# Minibinder variants against a CBS domain-containing protein

Target, a CBS domain-containing protein from Eubacteriales: MFVFLTPKAEVAYLYDDFTLRQAIEKMEYHRYSSIPILNRKGEYVGTITEGDILWAVKRNYNLNLQDAEDMPIMSIPRKRDNKCVSVDTDMEELIAAAMRQNFVPVIDGKNSFIGLIKRNSIIQFCYDQYKNSLRQEPQVCMKISCRENEKKTLTKVQG

Starting binder, 83 residues: GGEINFDNPEDQEIFDNFDEDDPEAMELMVELMSLIAAFFRVMARFQRAGGGDPRLARELKRLLRMILRVFRALKRLIRARRQ

Backbone model:
């Protein structure tokens, strides 16, 4: 698990008390088309996309962007909330969730958001395994079970 | 040609934001992730066998090559869609 995890401290997210303006500003800064929403307790409550925001602005004010931007993000319909996984998940469940989502929120036993796993991080790991096999380096990354990575073993990023 | 650079910000942005409603792109992504699932299953068998089984090592390398081929095809498709 930790080998793929982008920890919460490194993740851009919204709070459920944000306005659409705040969401737009955060998503534009990070160039994200979708972003997790947390409550103030740090629990994952959903995922919002640029498409969700665009539709909400268009529907509510006939393109009056300034008034629409003051709406709470939790007041608008969202197409789909990304499926999350437990920190204890296995690799099969993780890949199944990542198959149709660009990121997978990760929660602990207290339902707290501890970070997310980007689909691209999983793909990058496989590319790094290929490069390592060509270079014949020591294979620390052969320990790839997410549940077994509780020892915080990191996959090498060796180009 | 066709080198993959996961440190390339353009490649990361393309894959972070690709159109999940594009059925051709999604088909390739599902194929890619299915190969990755197979890779991890064979890796688990390889580790349980002690890490020295040459048949499993060859299968891991074969799966990695297939993964790279599908990734490159997906990258080409996404770039073509953005032009």
């Amino acid at each position: 698990m930790f080998v793929f995890l982008t920890p919460k401290a490194e993740v851009a997210y919204l709070y459920d008390d944000f306005t659409l303006r705040q969401a737009i500003e955060k998503m534009e800064y990070h160039r994200y088309s979708s972003i997790p929403i947390l409550n103030r307790k740090g629990e994952y409550v959903g995922t919002i996309t640029e498409g969700d925001i665009l539709w909400a602005v268009k529907r509510n004010y006939n393109l009056n962007l300034q008034d629409a931007e003051d709406m709470p993000i939790m007041s608008i319909p969202r197409k789909r909330d990304n499926k999350c996984v437990s920190v204890d998940t296995d690799m099969e469940e993780l890949i199944a969730a990542a198959m149709r989502q660009n990121f997978v929120p990760v929660i602990d036993g207290k339902n707290s958001f501890i970070g997310l796993i980007k689909r691209n991080s999983i793909i990058q790991f496989c590319y790094d395994q290929y490069k390592n096999s060509l270079r014949q380096e020591p294979q620390v990354c052969m320990k790839i079970s997410c549940r077994e990575n509780e020892k915080k073993t990191l996959t090498k990023v060796q180009g | 040609g066709g080198e993959i650079n996961f440190d390339n910000p353009e490649d990361q942005e393309i894959f972070d934001n690709f159109d999940e409603d594009d059925p051709e792109a999604m088909e390739l992504m599902v194929e890619l992730m299915s190969l990755i699932a197979a890779f991890f299953r064979v890796m688990a068998r390889f580790q349980r066998a002690g890490g020295g089984d040459p048949r499993l090592a060859r299968e891991l390398k074969r799966l990695l090559r297939m993964i790279l081929r599908v990734f490159r095809a997906l990258k080409r498709l996404i770039r073509a869609r953005r032009q």

All structures and binding effects here were computed, not measured.

The site was largely helical. Binder helix 2 covered a hydrophobic surface including target M91, I95, M99, I123 and C126. Helix 3 met target I123 through Y130, and the binder's N-terminal loop reached target Y127. Target K79 and E92 supplied salt bridges.

## 1. E20K/M29Q

Binder loop residue E20 grazed target R80, R100 and R119, while M29 in helix 2 rested against R119. After E20K/M29Q, the binder was predicted to hold the target far more loosely than the start did. No reliable pose emerged. Lysine near arginines may have been repelled, or glutamine may have packed poorly.

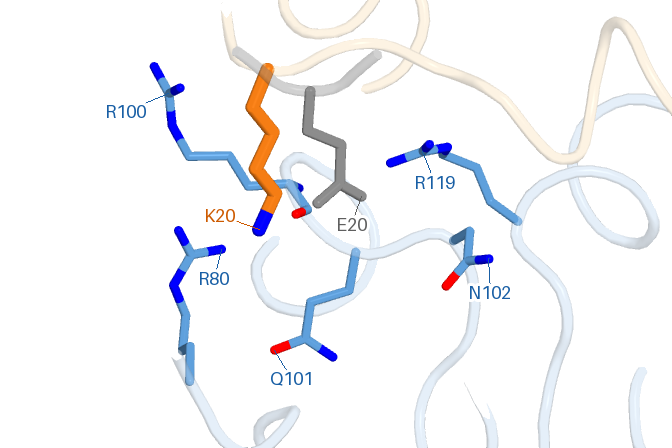
E20K overlaid on the earlier pose near target R80, R100 and R119, with the old side chain gray, the new orange and target residues blue. Throughout, dashed lines are the polar contacts of just the one model drawn; the text counts only contacts that most of the models share.

## 2. F15L/K61R

Binder F15 in helix 1 brushed target R119 and N120, and K61 in helix 3 brushed target S133. With F15L/K61R, predicted affinity stayed about level, and the start was kept. The new leucine settled against target N120 and the arginine against target S133, while binder V30 left target M99. Gains and losses may have cancelled.

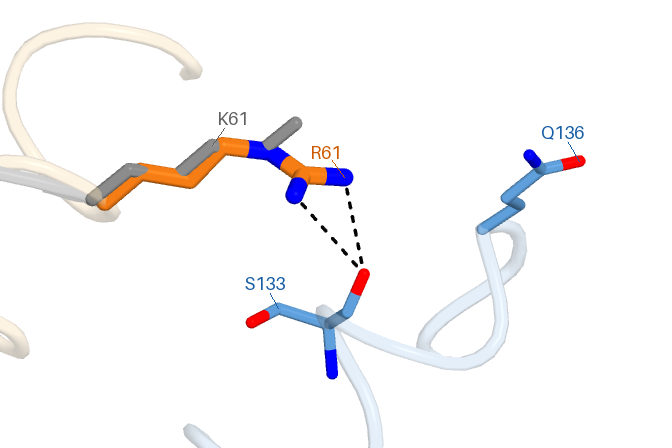
K61R beside target S133 and Q136.

## 3. F40L

Binder F40 in helix 2 sat among target F4, M91, I95, F125, C126 and I144. Introducing F40L gave tighter predicted binding, making this the best design so far. Leucine kept target M91, F125 and C126, while binder M33 gained target I122 and binder F39 gained target Y130. The smaller side chain may have let neighboring residues repack.

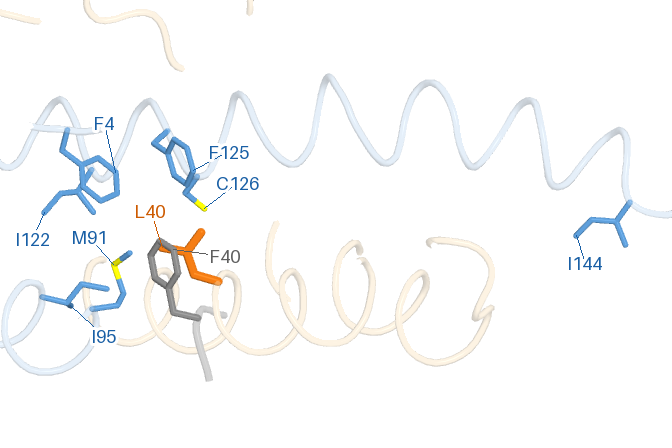
F40L among target F4, M91, I95, F125 and C126.

## 4. F39Y

Binder F39 in helix 2 lay against target C126 and Y130. The prediction for F39Y was a large setback from the F40L design. Tyrosine traded target Y130 for Q129, the pose shifted, and binder I4 lost its backbone hydrogen bond to target Q124. The added hydroxyl probably fitted poorly in this packed spot.

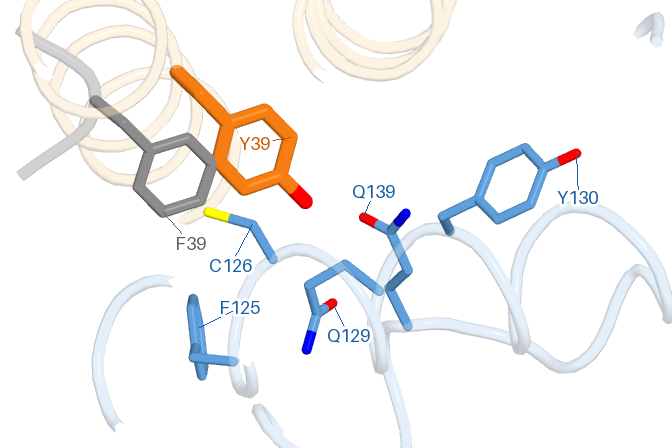
F39Y near target C126, Q129 and Y130.

## 5. E3M/E20S

In the binder's loops, E3 leaned on target Y127 and E20 now formed a salt bridge with target R119. After E3M/E20S, the modelled hold was far looser than in the best design so far. Neither new residue kept a stable contact. Losing the charge pair, the ring contact or both could explain this.

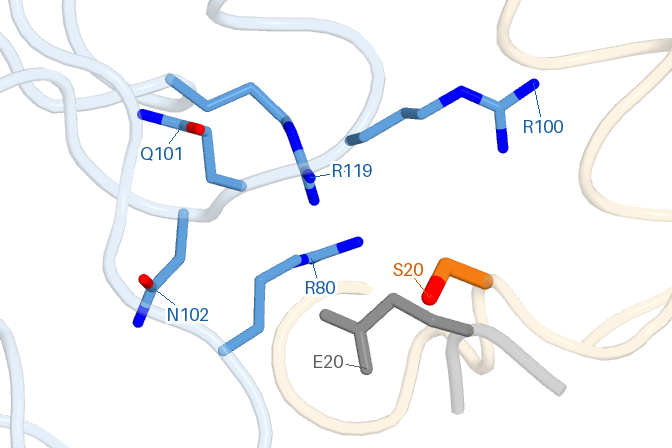
E20S near target R80, R100 and R119.

## 6. D21Y/M33T

Binder loop residue D21 paired with target K79 and R80, and M33 in helix 2 reached target I95, M99, R119, I122 and I123. With D21Y/M33T, predicted affinity fell sharply. Tyrosine only skimmed target R80, and the short threonine reached just target I95 and A96. Both lost salt bridges and thinner packing were plausible causes.

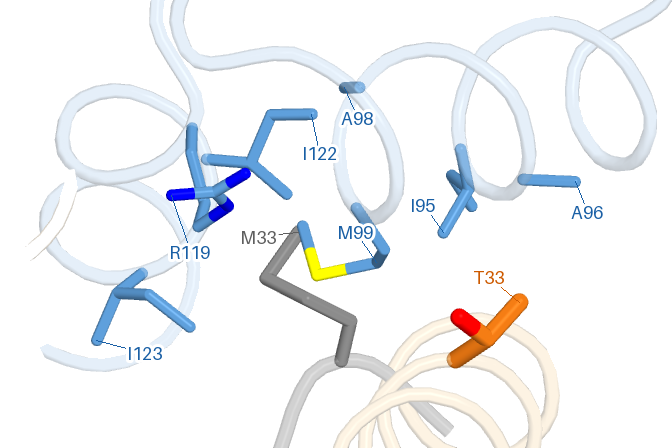
M33T among target I95, A96, M99, R119 and I123.

## 7. N5I

Binder N5, in the N-terminal loop, made only glancing contact with target Q124. Introducing N5I gave much looser predicted binding. Isoleucine lay against target Q124 and formed a backbone hydrogen bond to it, but the pose moved. Binder I4 lost its own bond there, and E3 left target Y127. The rearrangement apparently outweighed the local gain.

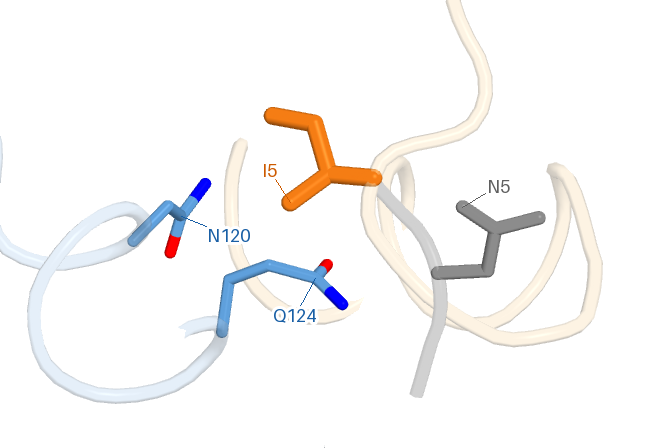
N5I beside target N120 and Q124.

## 8. R41D

Binder R41 in helix 2 formed a salt bridge with target E92. The prediction for R41D was a neutral change, and it was not carried forward. Aspartate found no lasting partner, while binder N17 gained hydrogen bonds to target R31 and S33. The bridge was perhaps dispensable, or those bonds compensated.

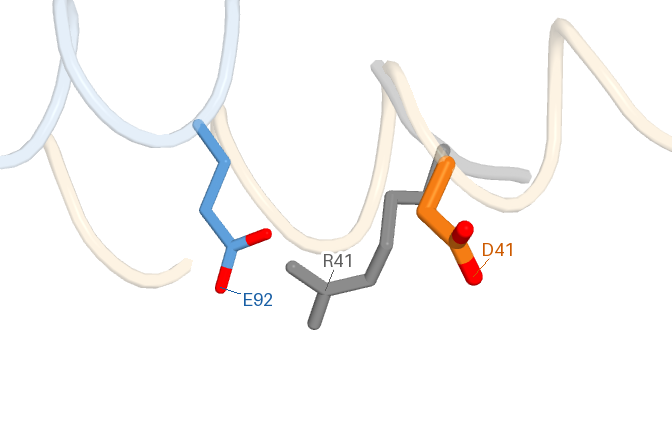
R41D beside target E92.

## 9. L32P/F71A

Binder L32 in helix 2 lightly touched target I123, and F71 in helix 3 pressed against it. After L32P/F71A, the binder was predicted to hold on far more loosely than the best design so far. It could not be placed reliably. Proline may have disrupted the helix, and alanine may have left a cavity.

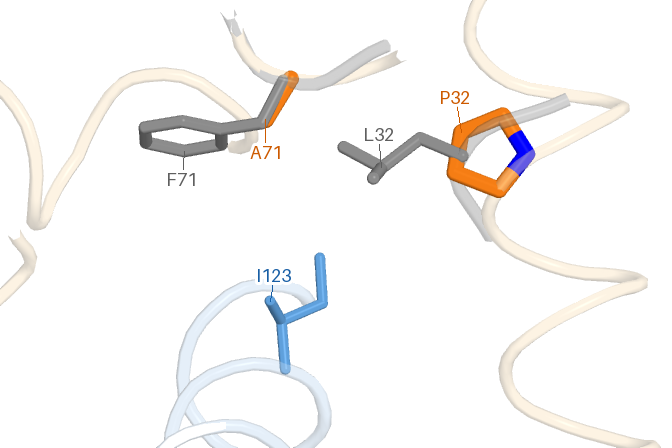
L32P and F71A around target I123.

## 10. D21Y/K61F

Binder D21 made its loop's salt bridges to target K79 and R80, while K61 in helix 3 lay along target Y130. With D21Y/K61F, computed affinity dropped steeply. The pose shifted, leaving tyrosine against target K79 and phenylalanine without a regular partner. Both D21Y designs fared badly, suggesting that the charge mattered, though neither isolated it.

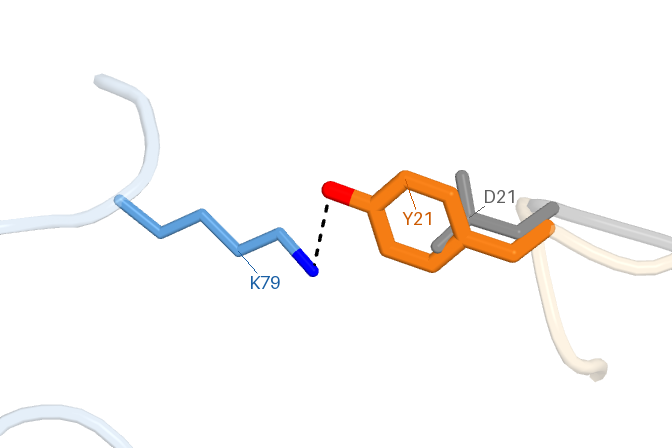
D21Y beside target K79, with the old binder overlaid on the new pose.

## 11. E3F

Binder E3, in the N-terminal loop, rested on target Y127. Introducing E3F gave far weaker predicted binding. No dependable pose remained, so contacts could not explain the result. Together with the design containing E3M, it hinted that hydrophobic side chains suited this position poorly.

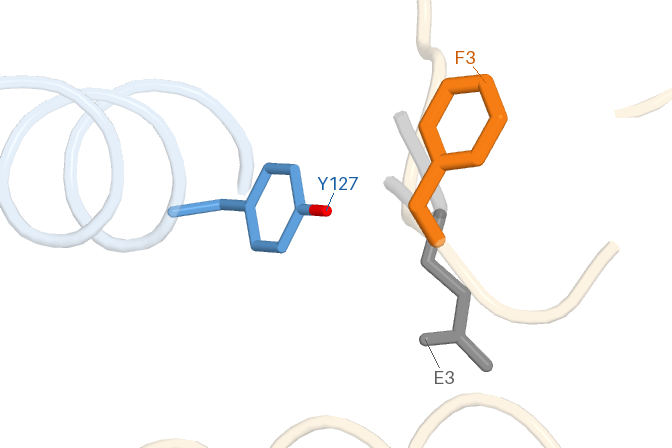
E3F overlaid on the earlier pose beside target Y127.

## 12. I4F

Binder loop residue I4 touched target I123, Q124 and Y127, with a backbone hydrogen bond to Q124. The prediction for I4F was a large setback. Phenylalanine kept that bond and target Y127 but lost I123, while binder F6 and D16 let go of target N120. The ring was probably too bulky for the existing loop arrangement.

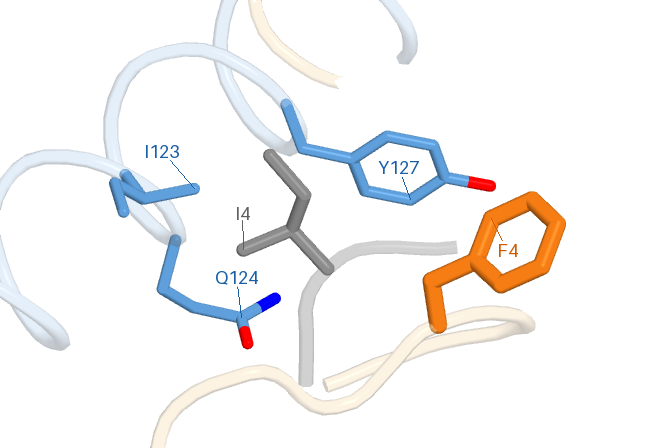
I4F near target I123, Q124 and Y127.

## 13. N5H

Binder loop residue N5 only just reached target Q124. After N5H, the predicted grip was far looser than in the best design so far. Histidine made similarly faint contact, but the pose shifted and binder I4 lost target I123. As with N5I, this suggested that asparagine supported the loop's shape.

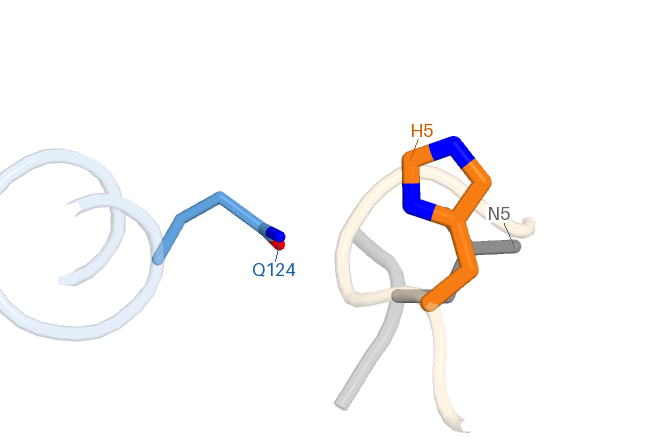
N5H beside target Q124.

## 14. M43Y

Binder M43 in helix 2 contacted target Q129 and S133. With M43Y, predicted affinity stayed about where it was, so the F40L design remained the base. Tyrosine lay against target Q129 and hydrogen-bonded to it, but binder M33 lost target I122 and binder F71 lost target I123. Lost packing may have offset the polar gain.

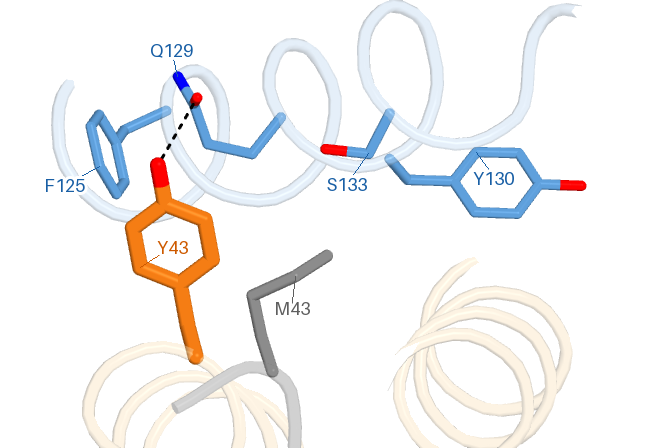
M43Y near target F125, Q129, Y130 and S133.

## 15. L40F/F71M

Binder L40 in helix 2 touched target M91, F125 and C126, and F71 in helix 3 touched target I123. Introducing L40F/F71M gave tighter predicted binding, and this became the best design so far. The restored phenylalanine regained target F4 and I95, and methionine kept target I123. In a shifted pose, binder N5 and F6 engaged target Y127 and binder D7 bonded to target Q124, while binder E3 and I4 lost contacts. Flexible methionine may have accommodated this arrangement alongside the larger ring.

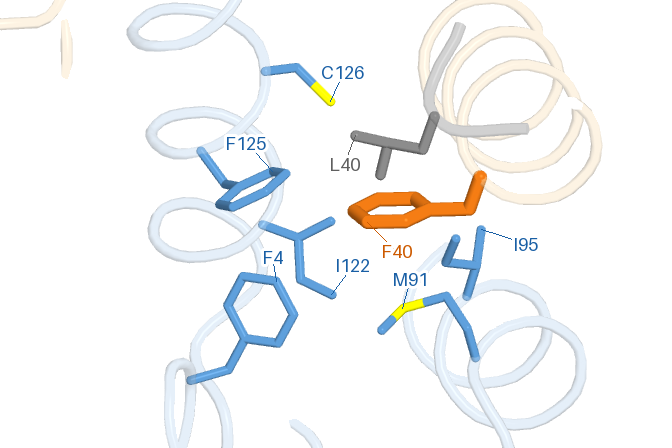
L40F among target F4, M91, I95 and F125.

## 16. F6I/D7E

Binder loop residue F6 spanned target N120, I123, Q124 and Y127. Its neighbor D7 hydrogen-bonded to target Q124 and paired with K131, close to the like-charged D128. The prediction for F6I/D7E was a setback. The pose moved, isoleucine retained only target Q124, and glutamate had no stable partner. Lost aromatic coverage or a displaced carboxylate could have been responsible.

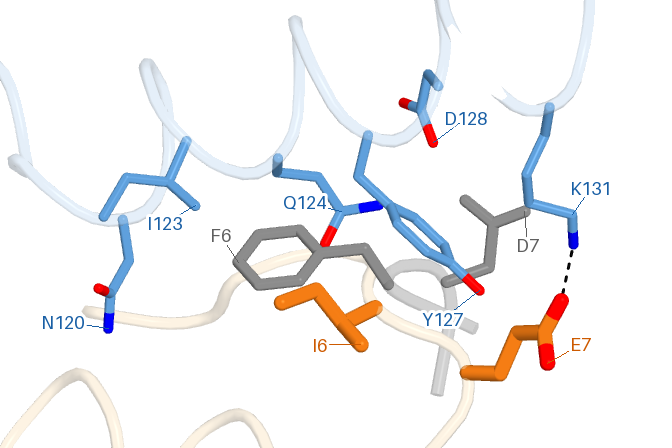
F6I and D7E near target N120, I123, Q124, Y127, D128 and K131.

## Final design and interface preferences

The best overall was design 15: GGEINFDNPEDQEIFDNFDEDDPEAMELMVELMSLIAAFFRVMARFQRAGGGDPRLARELKRLLRMILRVMRALKRLIRARRQ

Its modelled interface was confident, and its predicted binding was far better than the start's. Because position 40 had returned to phenylalanine, F71M alone separated the two.

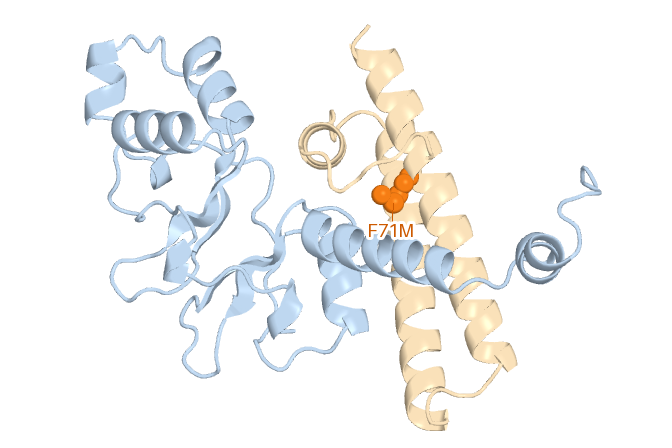
The final complex, with the target pale blue, the binder pale orange and the changed side chain, M71, as orange spheres.

The predictions favored a hydrophobic binder face, with M33, I36, F39 and F40 covering the target surface around I95, I123 and C126, and L64, I67 and L68 alongside. Position 40 accepted leucine or phenylalanine. With F40 present, methionine was preferred over phenylalanine at position 71, against target I123.

Around that core, they favored keeping binder E3, a compact I4, N5, an aromatic F6 and a short acidic D7, plus acidic E20 and D21 near the target's basic residues. Evidence for the last four came only from paired edits. Binder positions 15, 41, 43 and 61 each tolerated a substitution without predicted gain.

The predictions argued against new rings or hydrophobic bulk at binder positions 3 to 5 and a hydroxyl at 39. Less directly, they disfavored a short polar residue at 33, proline in helix 2 and alanine at 71.